Designing a minibinder for Protein yippee-like

The target is Protein yippee-like, from Bilateria.

Target sequence: MGRIFFDHIDVSTRFTGTTGRAFLFNKAVNLIFNDLQEKMMLTGRHFVRDVSCKKCLVKLGWMYEYACEEGQEYKEGHVILEKALITESN

Starting binder: PLGPDQLETLILRMRATITDEKGKKQPYIMIIPVVVPKDITEDEMHAVNQSIAMRFIDIKLKELPPNEDYHFSFTFEQIN

In silico complex, binder last:
């Protein structure tokens, strides 16, 4: 059976990382997920993993594994990629 | 490096919706030819789609009011 590609990408621009503008993606590929970390953010307690490029190992952002506060669940499983870091690595 | 007989052209229909902070939505449709390896995987194709999405976002952010946040939603459908 031949394959026909379909894909869905959601991006929010309302995020800021350590290098400036960051984007929240519903999915990202070719990443290494590092150890789980607890972080207290302005929007509450989160558990995250730093993400790095699988090939060059450059840190690109983080993944929200768990969001502890009500109303923050939409972030879970989503990946923050910092605009400056992804443009340098590509 | 890949030669021309190891590549194919996919025709993608990109549907994008830009949602502003008031919830107002603007739809966009683009037909985008892309040249890819014939054995491209789903993960590799996602990276292609993400690159297109990021370029679209960069262009649109230059046109949109600069002190507002936006949500971009994309679907990519191969149509050939």
């Amino acid at each position: 059976m031949g394959r026909i590609f379909f894909d869905h990408i959601d991006v929010s621009t309302r995020f800021t990382g350590t290098t400036g503008r960051a984007f929240l993606f519903n999915k990202a590929v070719n990443l290494i997920f590092n150890d789980l970390q607890e972080k207290m953010m302005l929007t509450g307690r989160h558990f995250v993993r730093d993400v790095s490029c699988k090939k060059c190992l450059v840190k690109l952002g983080w993944m929200y594994e768990y969001a502890c506060e009500e109303g923050q669940e939409y972030k879970e499983g989503h990946v923050i990629l910092e605009k400056a870091l992804i443009t340098e690595s590509n | 490096p890949l030669g021309p007989d190891q590549l194919e052209t996919l025709i993608l229909r990109m549907r994008a919706t830009i949602t502003d902070e008031k919830g107002k939505k603007q739809p966009y449709i683009m037909i985008i030819p892309v040249v890819v390896p014939k054995d491209i995987t789903e993960d590799e194709m996602h990276a292609v789609n993400q690159s297109i999405a990021m370029r679209f976002i960069d262009i649109k952010l230059k046109e949109l009011p600069p002190n507002e946040d936006y949500h971009f939603s994309f679907t990519f459908e191969q149509i050939n």

All structures and effects on binding here are computed predictions, not measurements.

Q: The first round changes Gln50 to Tyr in the binder's helix, where the glutamine rests against target Phe25. Is the variant predicted to bind better, worse or the same as the starting sequence?

A: Worse. It can no longer be placed reliably on the target, so there are no new contacts to read. The ring may be too bulky for this spot. The starting design remains the parent sequence, the best so far.

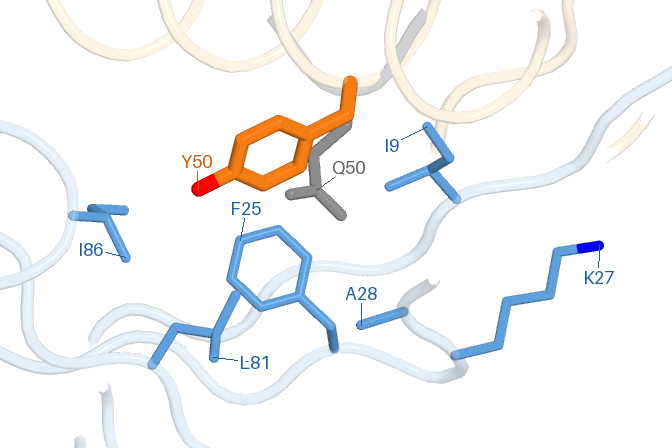
Gln50 to Tyr near target Phe25, Lys27 and Ile86, with the old side chain gray, the new one orange and target residues blue. The close-ups each come from a single predicted structure, whose polar contacts are dashed; the discussion ignores those that don't recur across predictions.

Q: Glu77, in the binder's third strand, lies against target Phe6. Is Glu77 to Arg expected to keep, gain or lose binding?

A: Likely to keep it. Arginine also lies against Phe6, and the backbone of binder Phe74 gains a hydrogen bond to target His8. Charge seems to matter little here. The change is not kept.

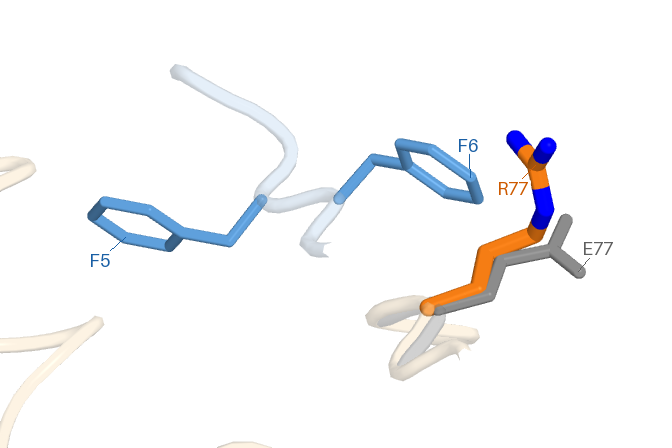
Glu77 to Arg beside target Phe5 and Phe6.

Q: The binder's helical Met45 touches target Phe5, and its Glu77 touches target Phe6. Do Met45 to Leu and Glu77 to Ala together make a stronger predicted partner?

A: No, an equivalent one, and neither is kept. Both new residues hold those contacts, though binder Leu10 and Ile40 lose touch with Phe5. Position 77 apparently does not need a long side chain.

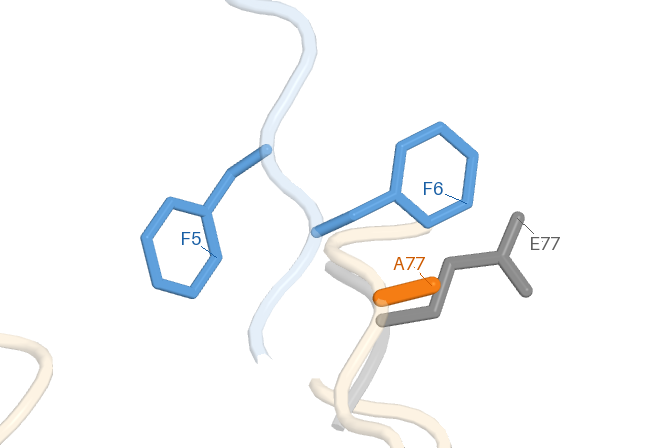
Glu77 to Ala beside target Phe5 and Phe6.

Q: Glu44, in the binder's helix, has no lasting contact with the target. Would Glu44 to Asp be predicted to outcompete the parent sequence?

A: Yes, plausibly it would, and it becomes the new parent sequence. The shorter acid grazes target Asn30, and binder Phe74 gains the backbone hydrogen bond to target His8. That bond also appeared with Arg77 to no benefit, so the contacts do not clearly explain the gain.

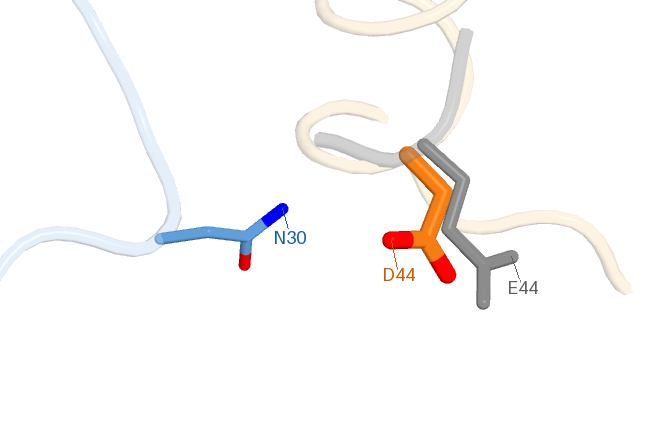
Glu44 to Asp near target Asn30.

Q: With Asp44 in place, binder Glu77 still meets target Phe6. Does Glu77 to Arg now leave predicted binding intact?

A: Yes, essentially untouched. Arginine again takes over the Phe6 contact, probably through the nonpolar stem that both residues share. Glu77 stays.

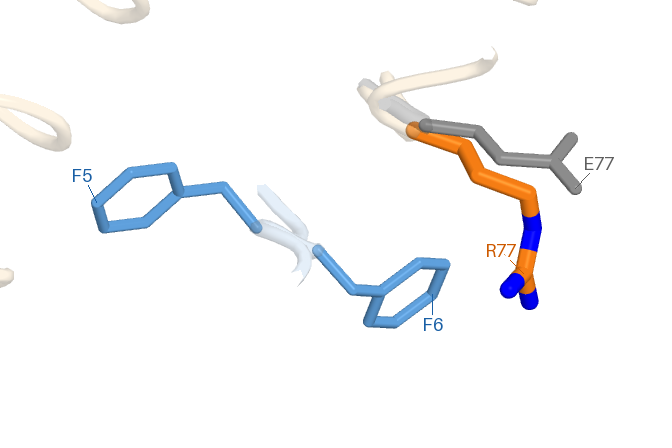
Glu77 to Arg in the Asp44 binder, beside target Phe5 and Phe6.

Q: Asp58, in the binder's helix, forms a salt bridge with target Lys83. Would Asp58 to Thr hurt how the binder is predicted to stick?

A: No, likely no real effect. Threonine makes no lasting contact, while binder His71 picks up target Ser12 and other contacts shift. The bridge may be worth little, as is common for charge pairs exposed to water. Asp58 stays.

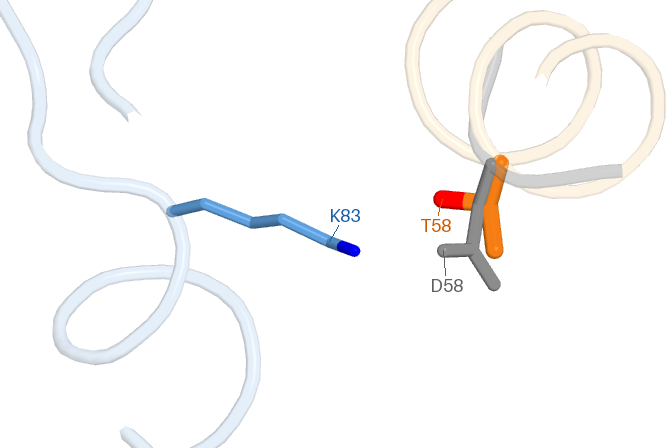
Asp58 to Thr near target Lys83.

Q: Phe72, in the binder's third strand, pairs backbone to backbone with target Val11 and leans on Thr13. Is Phe72 to His predicted to be better, worse or the same?

A: The same, and it is not kept. The Thr13 contact goes but the backbone hydrogen bond survives, suggesting that the pairing matters more than the ring.

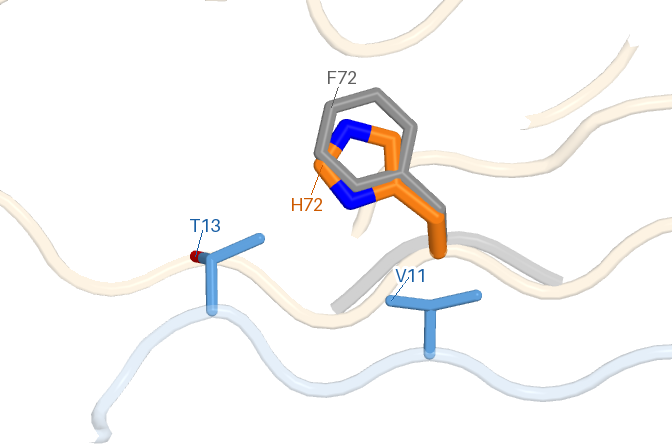
Phe72 to His beside target Val11 and Thr13.

Q: Tyr70, in a binder loop, hydrogen bonds to target Thr13 through its backbone. Should we expect Tyr70 to Asn to keep, gain or lose binding?

A: Likely to keep it. Asparagine makes the same bonds, which need no particular side chain. Tyr70 stays.

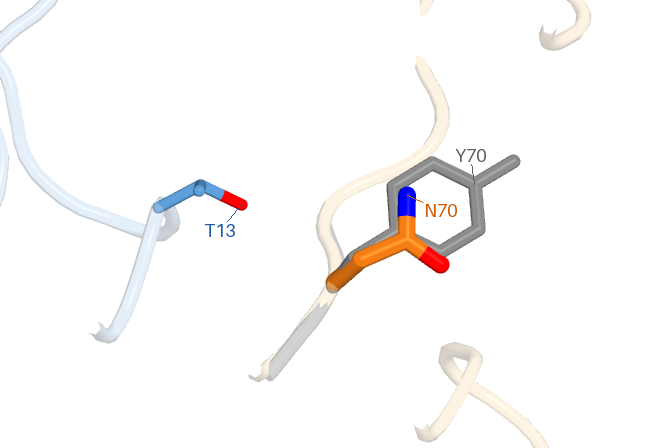
Tyr70 to Asn beside target Thr13.

Q: Back at binder Phe72, which meets target Val11 and Thr13, does Phe72 to Tyr give a stronger predicted partner?

A: No, an equivalent one. Tyrosine preserves both contacts, and its hydroxyl finds no hydrogen bond on the target, which may be why it adds nothing. Phe72 stays.

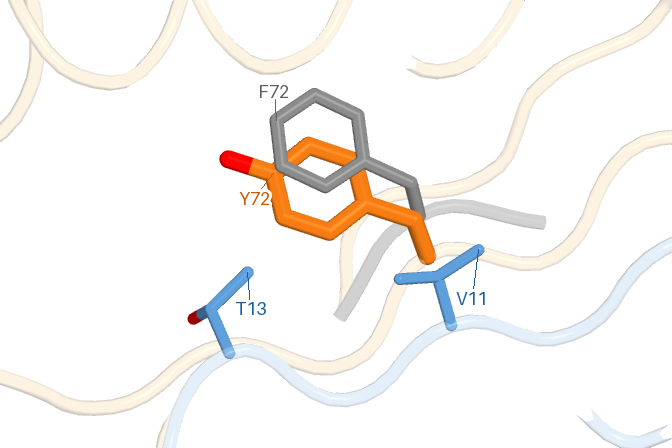
Phe72 to Tyr beside target Val11 and Thr13.

Q: His46, in the binder's helix, hydrogen bonds to target Asp7 and the backbone of Lys27, and touches Ile9 and Val29. Would His46 to Ser be expected to outcompete the parent sequence?

A: Plausibly not; they look evenly matched, so His46 stays. Serine gives up Ile9 and Lys27 but still bonds to Asp7 and touches Val29, which may be the useful part of the job.

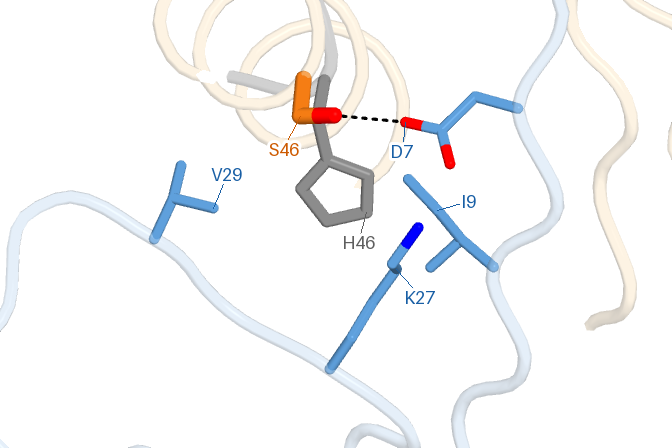
His46 to Ser among target Asp7, Ile9, Lys27 and Val29.

Q: Leu10, in the binder's first strand, touches target Phe5, and binder Phe72 meets target Val11 and Thr13. Do Leu10 to Ile and Phe72 to Trp leave predicted binding intact?

A: Yes, essentially untouched, and neither is kept. Isoleucine still reaches Phe5. Tryptophan adds contact with Val11 and a hydrogen bond to Thr13, but binder Leu61 loses target Thr13 and Phe23, so gains and losses may cancel.

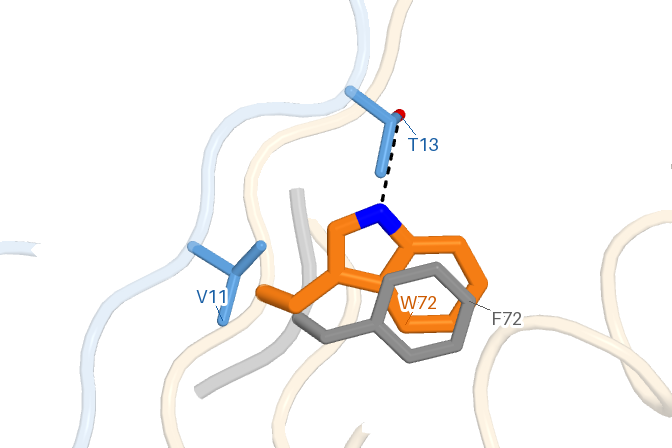
Phe72 to Trp beside target Val11 and Thr13.

Q: Binder Asp44 grazes target Asn30, and binder His46 sits among target Asp7, Ile9, Lys27 and Val29. Would Asp44 to Glu with His46 to Arg hurt predicted binding?

A: No, likely no real effect, and neither is kept. Glu44 loses touch with the target. Arginine forms a salt bridge with Asp7 and touches target Phe5 and Val29, but lies near the like charge of Lys27. The paired changes could mask each other.

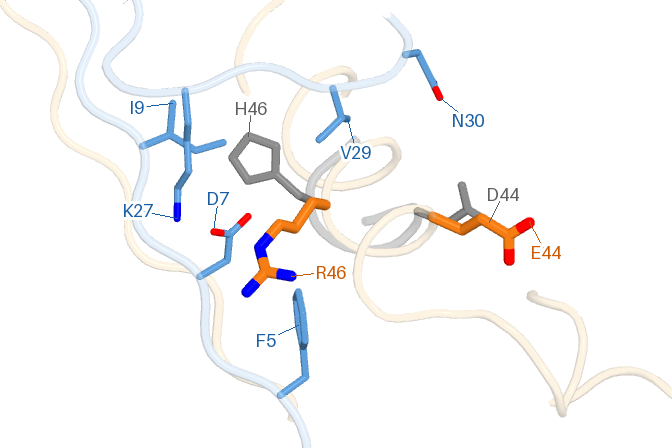
His46 to Arg and Asp44 to Glu, with target Asp7, Lys27, Val29 and Asn30.

Q: In the binder's loops, Lys38 has no lasting target contact and Tyr70 bonds to target Thr13 by its backbone. Is Lys38 to Tyr with Tyr70 to Met predicted to be better, worse or the same?

A: The same, so the parent sequence stands. Tyr38 also stays clear of the target, and Met70 keeps the bonds, again suggesting that the backbone does the work.

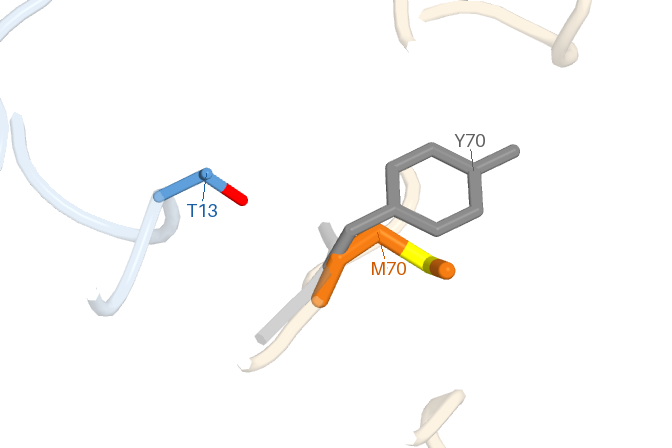
Tyr70 to Met beside target Thr13.

Q: Asn49, in the binder's helix, hydrogen bonds to target Asp7. Is Asn49 to Leu expected to keep, gain or lose binding?

A: Likely to lose binding, and no dependable bound arrangement emerges. Leucine's side chain cannot donate a hydrogen bond, so it probably leaves the charge of Asp7 poorly satisfied. Asn49 stays.

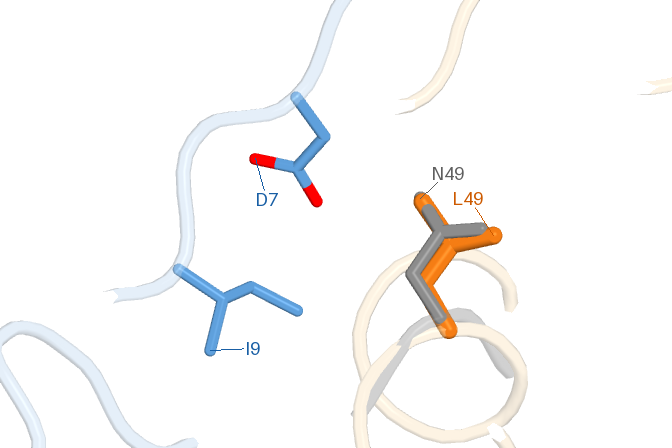
Asn49 to Leu near target Asp7 and Ile9.

Q: Ala47, in the binder's helix, only brushes target Val29 and Asn30. Does Ala47 to Asp make a stronger predicted partner?

A: Yes, a stronger partner, and the new parent sequence alongside Asp44. Aspartate hydrogen bonds to Asn30, whose amide is a good donor for a carboxylate. Turning a glancing contact into a specific one probably explains the gain.

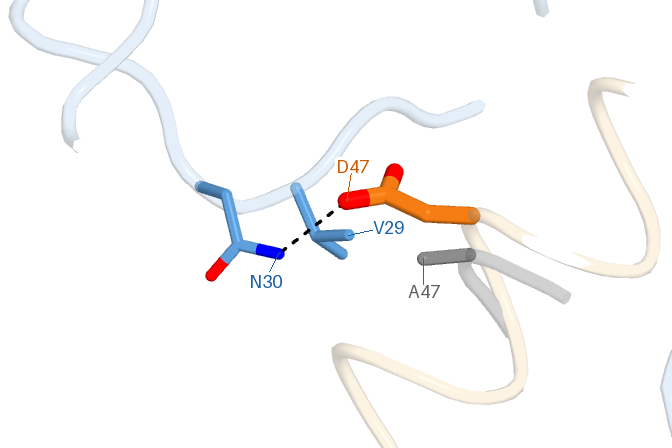
Ala47 to Asp beside target Val29 and Asn30.

Q: Binder Asn49 still bonds to target Asp7. Would Asn49 to His be predicted to outcompete the parent sequence?

A: Plausibly not; they look evenly matched. Histidine keeps the hydrogen bond and also rests against Asp7. Set beside the leucine result, this suggests the position needs a donor. Asn49 stays.

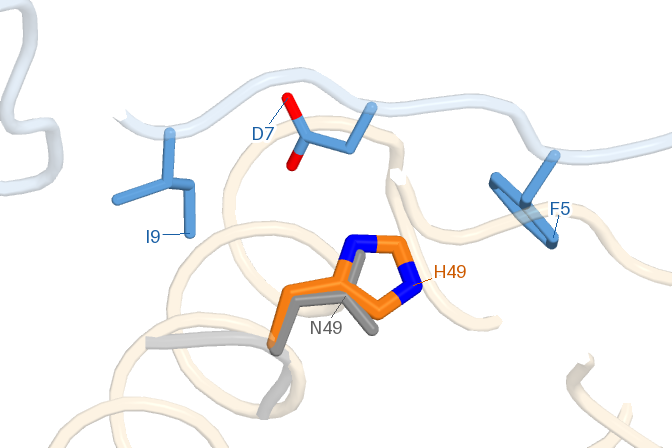
Asn49 to His near target Phe5, Asp7 and Ile9.

Q: In the binder's helix, Gln50 touches target Phe25, and Leu61 touches target Thr13, Arg21 and Phe23. Do Gln50 to Val and Leu61 to Glu leave predicted binding intact?

A: Yes, and they improve it, so both join the parent sequence. Compact, nonpolar valine keeps the Phe25 contact, while glutamate trades leucine's contacts for a salt bridge with Arg21. Either could be responsible, since they arrive together.

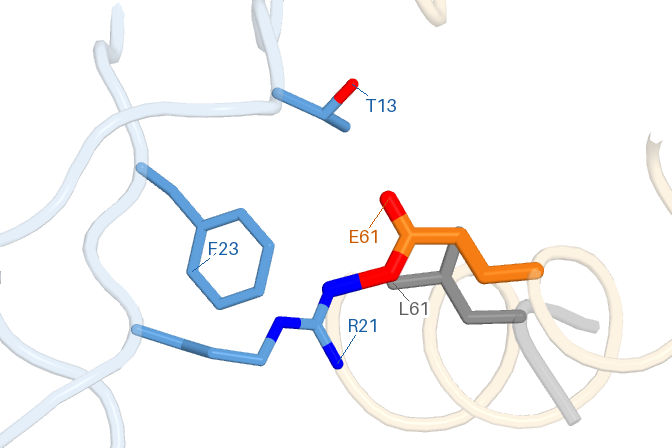
Leu61 to Glu near target Thr13, Arg21 and Phe23.

Q: Binder Asp47 hydrogen bonds to target Asn30, and binder Glu61 pairs with target Arg21. Would Asp47 to Ser with Glu61 to Leu hurt how the binder sticks?

A: Yes, it is predicted to hurt a great deal, and neither is kept. Serine still bonds to Asn30 and leucine regains its old contacts, but the Arg21 bridge is gone. The loss of negative charge may be the cause, though the blame cannot be divided between the changes.

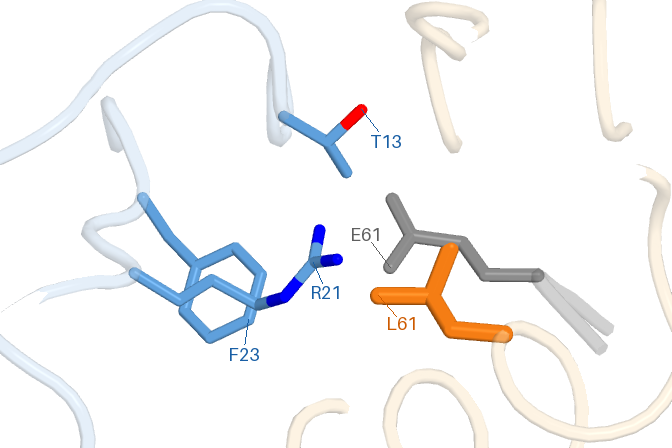
Glu61 to Leu near target Thr13, Arg21 and Phe23.

Q: Binder Asp44 now hydrogen bonds to target Asn30 and forms a salt bridge with target Lys55. Is Asp44 to Glu predicted to be better, worse or the same?

A: Far worse, so Asp44 stays. Glutamate loses both interactions and merely skims Asn30. The charge is identical, so the extra length probably misplaces it. This change was tolerated earlier alongside Arg46, perhaps because Asp44 had not yet formed these bonds.

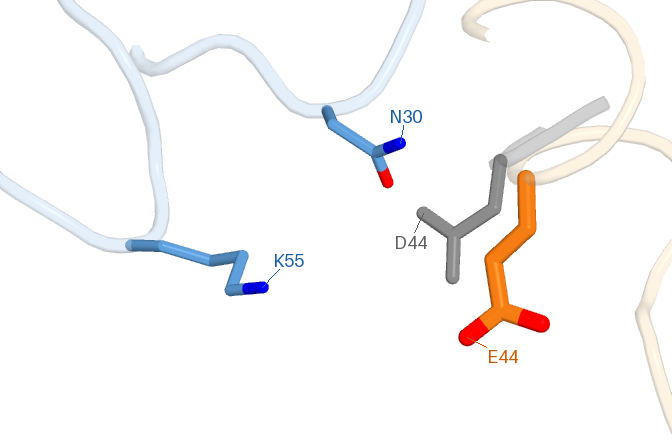
Asp44 to Glu near target Asn30 and Lys55.

The best design carries Glu44 to Asp, Ala47 to Asp, Gln50 to Val and Leu61 to Glu. It is predicted to bind far better than the start, with a confidently modelled interface.

Final binder: PLGPDQLETLILRMRATITDEKGKKQPYIMIIPVVVPKDITEDDMHDVNVSIAMRFIDIKEKELPPNEDYHFSFTFEQIN

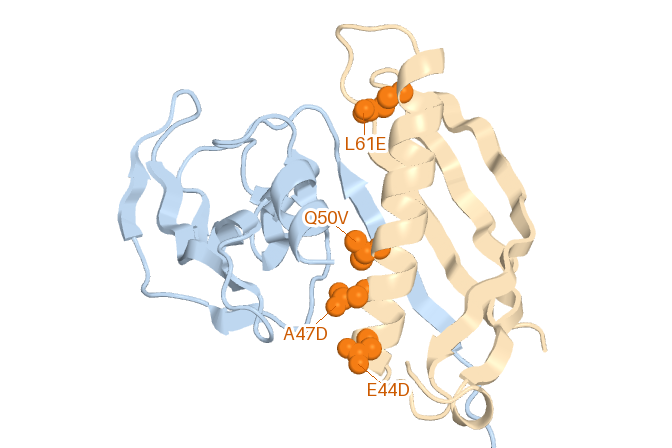
The final complex, with the target pale blue, the binder pale orange and the changed side chains as orange spheres.

The predictions favor a binder whose third strand and preceding loop pair with the target's backbone from Phe5 to Thr13. Side chains at binder positions 70, 72 and 77 can vary, and none of the replacements tried there brings a gain.

Along the binder's helix, they favor aspartates at 44 and 47 facing target Asn30 and Lys55, and hydrogen bond donors at 46 and 49 for target Asp7. They also favor valine at 50 against target Phe25 together with glutamate at 61 opposite target Arg21, whereas the bridge to target Lys83 looks dispensable. They argue against tyrosine at 50, leucine at 49, the longer acid at 44, and giving up the acids at 47 and 61 together.